# Side-chain swaps in a minibinder against a NifX-family protein

A tyrosine on the target's C-terminal helix stands out in this site, with a run of aliphatic side chains to one side and a short strand and loop to the other. The target is a predicted Fe-Mo cluster-binding protein of the NifX family from Bacillota, possibly one domain of it.

Target sequence: MSYKIAVASTDGKVVNQHFGKADQFYIIEVDDESKYELVELRKLPPVCQGGDHDDDAIKRNVKSLSDCQYVLVSRIGQRAENELEGHGISVYIIPDIIEDALNKLISYVEINNMINNLAK

The starting design was a 72-residue minibinder that met this surface with two helices and a loop.

Starting sequence: NNLSPEEKRELFEELREILLYALENEAYKDSEVRKRLKERVTKLTAKMLVLLGDKYGDEILELYEKFMKIIQ

This is the structural model for those sequences.
Amino acid sequence: MSYKIAVASTDGKVVNQHFGKADQFYIIEVDDESKYELVELRKLPPVCQGGDHDDDAIKRNVKSLSDCQYVLVSRIGQRAENELEGHGISVYIIPDIIEDALNKLISYVEINNMINNLAK
Amino acid sequence: NNLSPEEKRELFEELREILLYALENEAYKDSEVRKRLKERVTKLTAKMLVLLGDKYGDEILELYEKFMKIIQ
């Protein structure tokens, strides 16, 4: 079963953006063998334009990522985190080189799936 | 399989909490924290093998190995 990860990055190399400041997300698809590839550079208006707090802007950007199951950021505010959770999107703060962050998240997803299966 | 479903879930939830802590706080990058995380996971794995190993031993060991790769 495949899934998508949205990565907040300015340079395609490092997870370096706050969710509210990010104006682009690298969309990564992970296949059933846990191999990944970049499938889209998705551009969105930043939520925080000039420090403005706009719940509607948060909702629009979260909805625009609704095909993703996971989001990688360097930082995120509570309102945005709550909105992602409400859409079934898990957010993780892993401010590493993107390749390293993806490998860690993908391993976490695998372990979490194993835990869920064993705990039942 | 002698544990109640609640007791089994608590063991695995404790493991998940350790994993999430390691991942989000970059705790695996500090050598002393990493050593303590390894000790906690090893103790929990040993407990799980005693309590659940007859049925889930291979899966519990696989989980342990994957966890150790993350905090290595």

All structures and effects on binding described here were computed, and none was checked by experiment. Each round altered the best design so far, called the parent, and was compared with it. Below, residues numbered up to 72 belong to the binder, and those from 92 upward to the target.

## Round 1: L19V and L23F

The paired swaps L19V and L23F, both in helix 1, were favored by the calculation. V19 kept leucine's contacts with target Y108 and I111. F23 still lay against I94, K104 and Y108, and also reached Y92 and L105. The broad ring probably covered this patch more fully, although neither swap was tested alone. This variant became the parent.

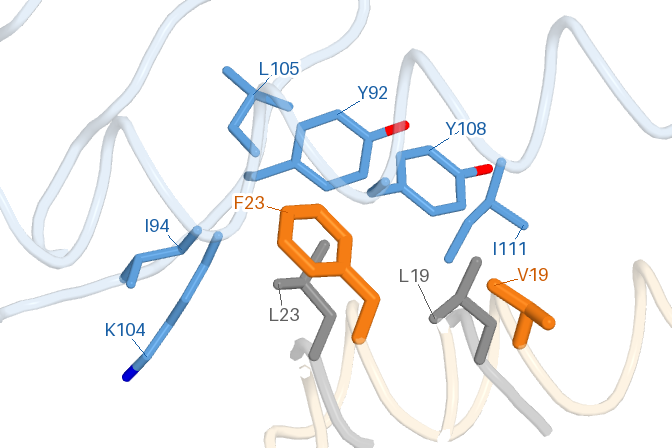
L23F and L19V beside target Y92, I94, K104, L105, Y108 and I111, with old side chains in gray, new ones in orange and target residues in blue. In every panel, a dashed line is a polar contact in that particular model; only those that persist from model to model count as bonds in the text.

## Round 2: K8G

K8G, early in helix 1, was predicted to be harmful. The lysine had hydrogen-bonded to the backbone of target L118 and K120, whereas glycine made no lasting contact. The swap likely released a tether to the target's C-terminus, and glycine may also have loosened the helix.

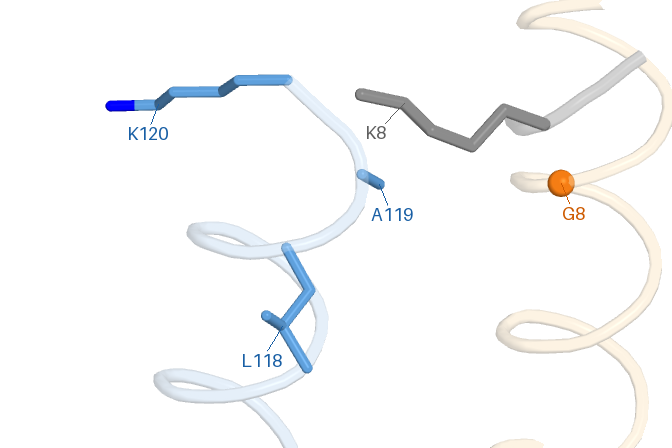
K8G near target L118, A119 and K120.

## Round 3: F23Y and Y28F

Combining F23Y with the loop swap Y28F gave a design inferior by the score. Y23 kept target Y92 and Y108, with a backbone hydrogen bond to the latter, but lost I94, K104 and L105. F28 gave up tyrosine's hydrogen bond to K104, and binder K29 lost its salt bridge with D96. Adding a hydroxyl at a largely nonpolar patch or removing one from a polar contact could each explain the decline.

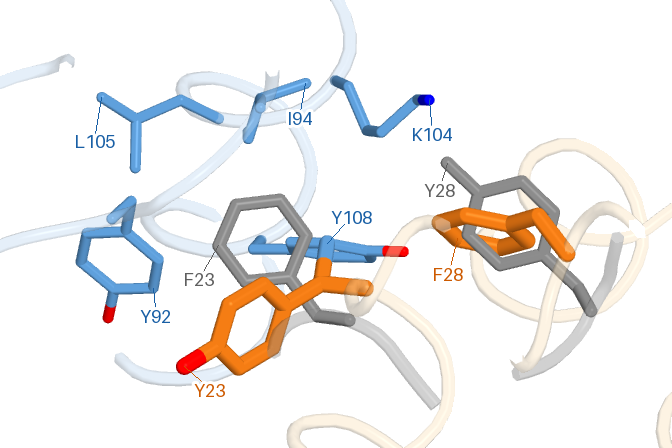
F23Y and Y28F with target Y92, I94, K104, L105 and Y108.

## Round 4: V19F and L63M

The calculation disfavored V19F together with L63M in helix 2. F19 touched target I111 but no longer Y108, while M63 held M114 and I115 but dropped I111. Binder L15 and K66 also lost packing against I115 and M114, respectively. The bulkier or longer side chains may have disturbed the fit between the helices.

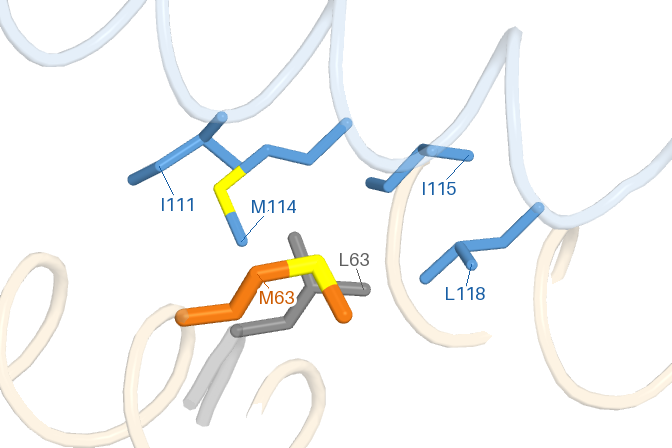
L63M facing target I111, M114, I115 and L118.

## Round 5: R16V

R16V, in the middle of helix 1, was predicted to be very harmful. Arginine had hydrogen-bonded to target N112 and N116 while resting against I115. With valine, the binder could not be placed reliably. A short nonpolar side chain cannot bridge two amides, which suggests that those bonds helped set the binder's position.

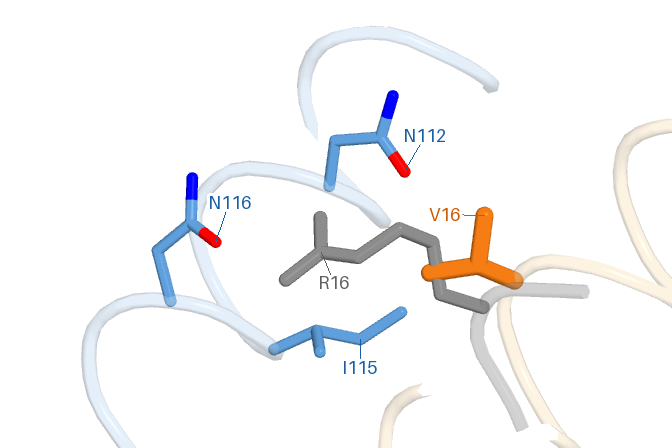
R16V beside target N112, I115 and N116.

## Round 6: R16K and E59K

R16K with the helix 2 swap E59K was inferior to the parent by the score. K16 retained target I115 and the bond to N116 but missed N112, plausibly because one amine spans less than arginine's guanidinium group. K59 lay against L118 as glutamate had, and the salt bridge from binder K29 to D96 disappeared. The charge reversal at position 59 may have shared the cost.

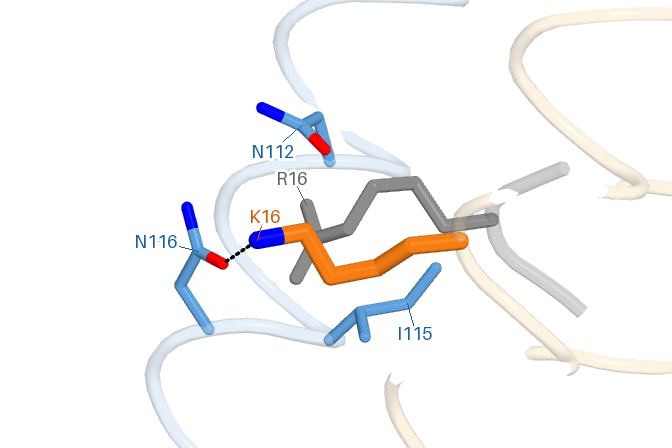
R16K with target N112, I115 and N116.

## Round 7: I70A

Near the end of helix 2, I70A was predicted to be harmless, leaving the result about level. Isoleucine had rested on target S107 and I111, which alanine only grazed. That packing apparently contributed little. The parent kept I70.

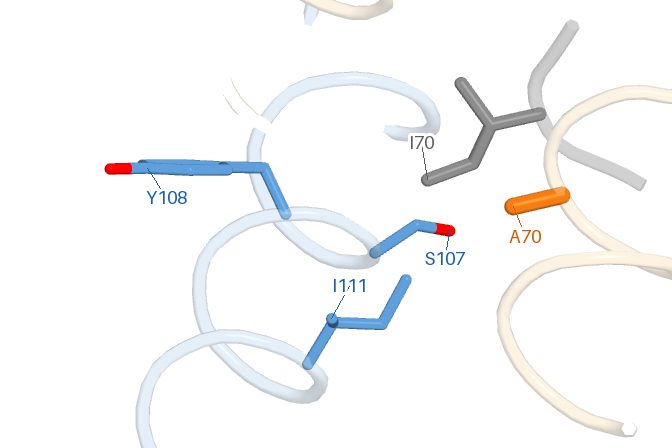
I70A opposite target S107, Y108 and I111.

## Round 8: R9G and E24D

Two helix 1 swaps, R9G and E24D, were disfavored by the calculation. Their own contacts explained little: R9 had only brushed target A119, and G9, E24 and D24 had no consistent partner. Elsewhere, binder R16 lost its bond to N112 and K29 its bridge to D96. Glycine and aspartate both suit helices less well than the residues they replaced, so the effect may have been indirect.

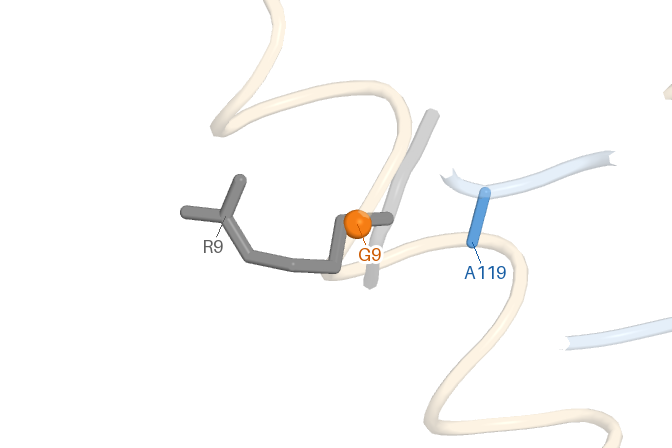
R9G near target A119.

## Round 9: K29Q

The loop swap K29Q was neither favored nor disfavored by the calculation. Lysine had formed a salt bridge with target D96 but also sat near the positive K104. Glutamine engaged neither, so the lost attraction and the relieved repulsion may have canceled. K29 stayed.

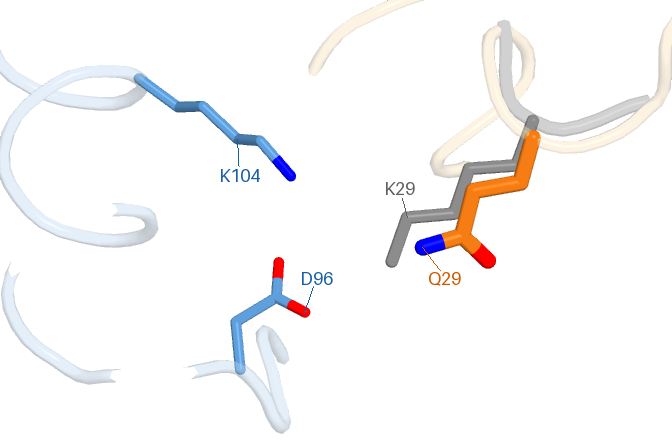
K29Q with target D96 and K104.

## Round 10: L20I and L63Q

L20I in helix 1 and L63Q in helix 2 made the design far inferior by the score. L20 had leaned on target Y108, and L63 on I111, M114 and I115, but the variant yielded no trustworthy arrangement of the complex. A polar amide facing three hydrophobic residues was a plausible cause, though the β-branched isoleucine could also have contributed.

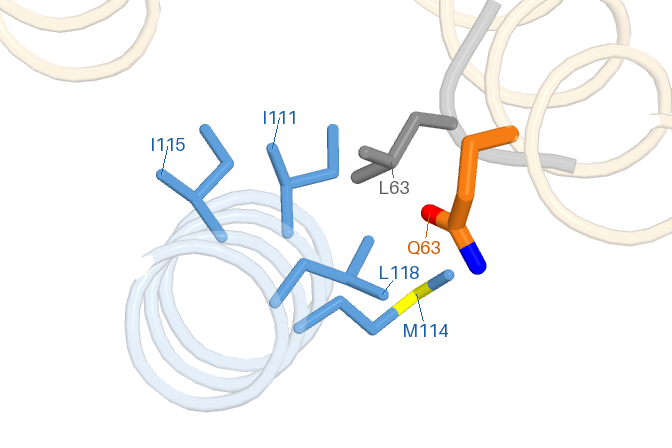
L63Q, laid onto the parent's pose, near target I111, M114, I115 and L118.

## Round 11: Y56F

Removing a hydroxyl from helix 2 through Y56F was predicted to be harmful. Both rings touched target L118, so the local contacts offered no explanation. Farther off, binder F23 gained I111 but lost Y92, K104 and L105, hinting that the whole binder had shifted.

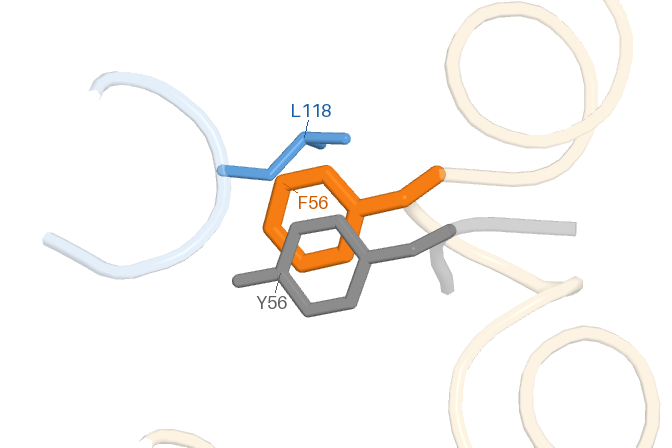
Y56F beside target L118.

## Round 12: K66A

The calculation disfavored K66A in helix 2. Lysine had paired its charge with target E110 and laid its hydrocarbon stem along I111 and M114. Alanine kept only I111. The longer, positive side chain seemed to suit this border between hydrophobic and acidic surface.

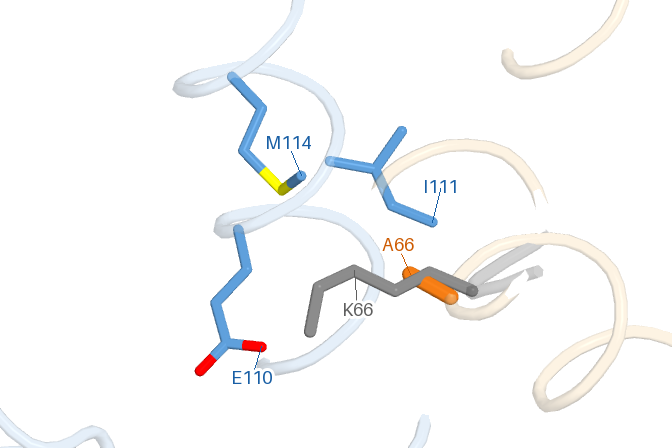
K66A facing target E110, I111 and M114.

## Round 13: E26Q

E26Q, in the loop, was predicted to be helpful. Glutamate had placed a negative charge near target D96. The similarly sized but neutral glutamine hydrogen-bonded to the backbone of I93 and touched I94. Binder K66 added packing on E110, and I70 gained Y108 and a backbone hydrogen bond with K104. Relief of the repulsion probably let the loop settle, and Q26 was carried forward.

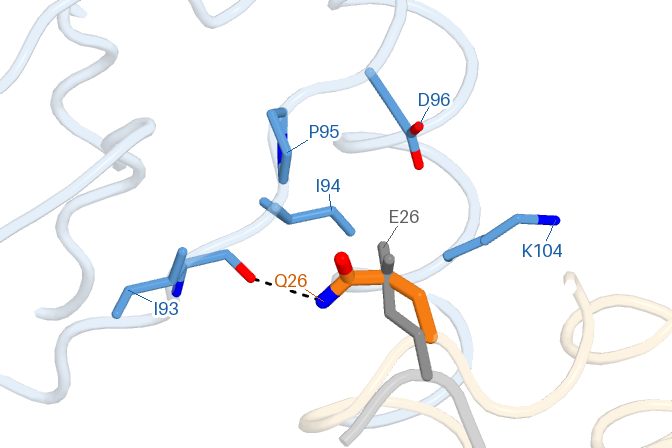
E26Q among target I93, I94, P95, D96 and K104.

## Round 14: V19I

V19I was inferior by the score to the new parent. Despite its extra carbon, isoleucine contacted only target I111, where valine had also met Y108. Binder K8 lost its packing on A119, and I70 its backbone bond with K104. Space here appeared tight enough for a small addition to alter the fit.

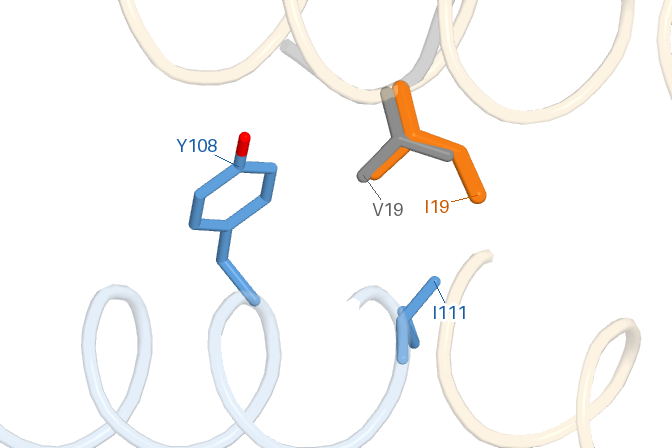
V19I against target Y108 and I111.

## Round 15: R16L

R16L was strongly disfavored by the calculation. As with valine, no dependable model of the complex emerged. Leucine could in principle cover target I115, but it cannot replace arginine's hydrogen bonds to N112 and N116. This supported the inference that position 16 needed a long donor.

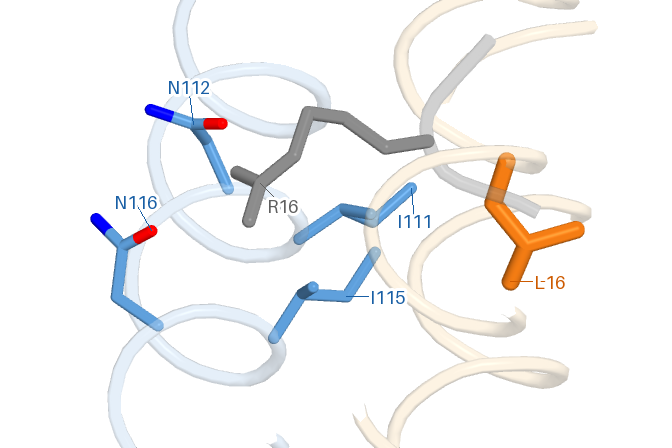
R16L, placed on the parent's pose, with target I111, N112, I115 and N116.

## Round 16: L20N

With L20N, the design was superior by the score. Leucine had simply rested against target Y108, while asparagine kept that contact and added a hydrogen bond. Binder E24 also bonded to Y108, giving up its packing on Y92. Supplying the tyrosine with polar partners apparently outweighed the loss of F12's contact with I115 and Q26's bond to I93. N20 joined the parent.

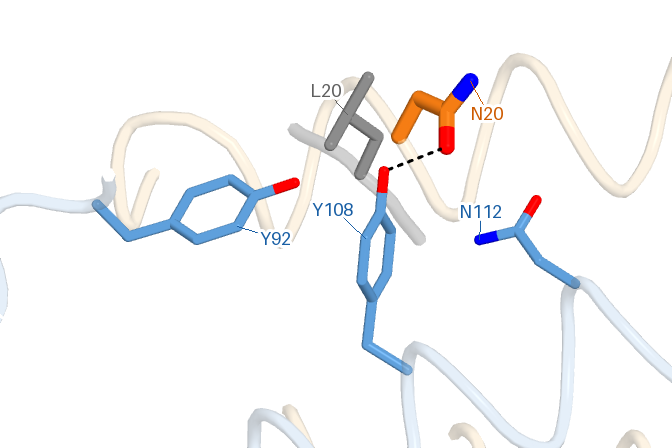
L20N beside target Y92, Y108 and N112.

## Round 17: F23W

Enlarging the ring with F23W was predicted to be harmful. Tryptophan touched the same target residues as phenylalanine. Hydrogen bonds appeared elsewhere, including Q26 to the I93 backbone and Y28 to D96, while E24 lost its bond to Y108 and Q26 its packing on I94. These mixed changes did not clearly explain the result, although the indole may have displaced its neighbors.

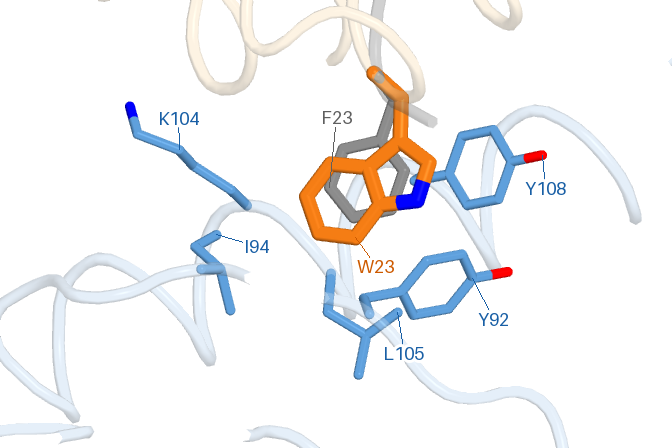
F23W among target Y92, I94, K104, L105 and Y108.

## Round 18: V19F and K29E

The calculation strongly disfavored V19F combined with K29E. This time F19 retained both target Y108 and I111, and E29 formed a salt bridge with K104 in place of lysine's bridge with D96. However, the E24 bond to Y108, the I70 backbone bond with K104 and K66's packing on E110 all vanished. Crowding at position 19, a redirected loop or both could have been responsible.

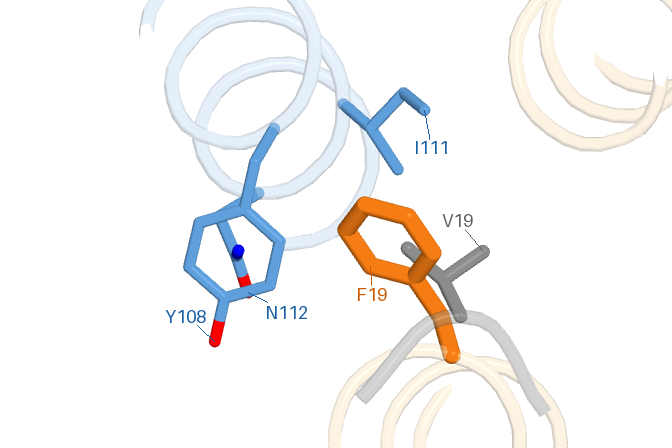
V19F near target Y108, I111 and N112.

## Round 19: F23V

F23V was far inferior by the score. Valine reached target Y92 and Y108 but left I94, K104 and L105, and the hydrogen bonds from E24 to Y108 and I70 to K104 were lost. The side chain was probably too small to span the patch between strand and helix.

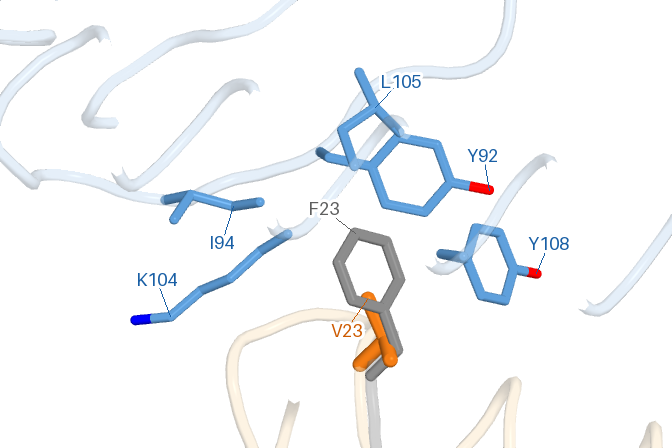
F23V with target Y92, I94, K104, L105 and Y108.

## The best design and what the target wants

The best design was that of round 16, carrying L19V, N20 in place of L20, L23F and E26Q. It was far superior to the start by the score, and its interface was modeled with confidence.

Final sequence: NNLSPEEKRELFEELREIVNYAFENQAYKDSEVRKRLKERVTKLTAKMLVLLGDKYGDEILELYEKFMKIIQ

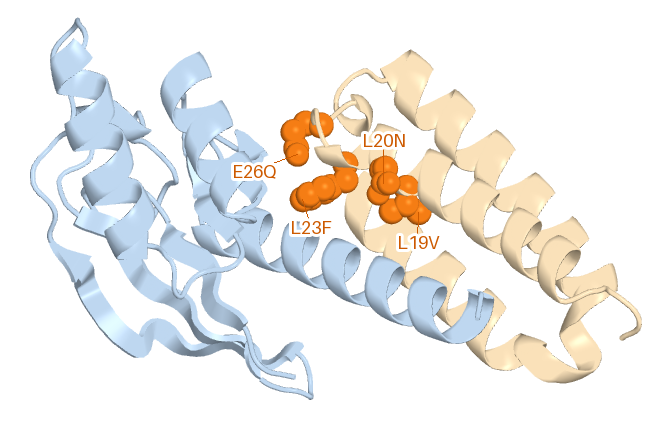
The whole final complex, with the target in pale blue, the binder in pale orange and side chains that differ from the start as orange spheres.

The predictions favor an interface built around two binder residues: arginine at 16, bridging target N112 and N116 over I115, and phenylalanine at 23, spanning Y92, I94, K104, L105 and Y108. Around Y108 they prefer a compact valine at 19 and a hydrogen-bonding asparagine at 20. Near the acidic D96, they prefer neutral glutamine to glutamate at 26.

Along the rest of the target helix, the calculations support keeping K8 for the terminal backbone, Y56 beside L118 and K66 for E110. They also point to leucine at 63 against I111, M114 and I115, though it was changed only in paired swaps. Alanine at 70 and glutamine at 29 were tolerated.

For predicted binding, the things to avoid are aliphatic replacements at 16, side chains larger than valine at 19, a small residue or an oversized ring at 23, and probably glycine in helix 1 or a polar group at 63.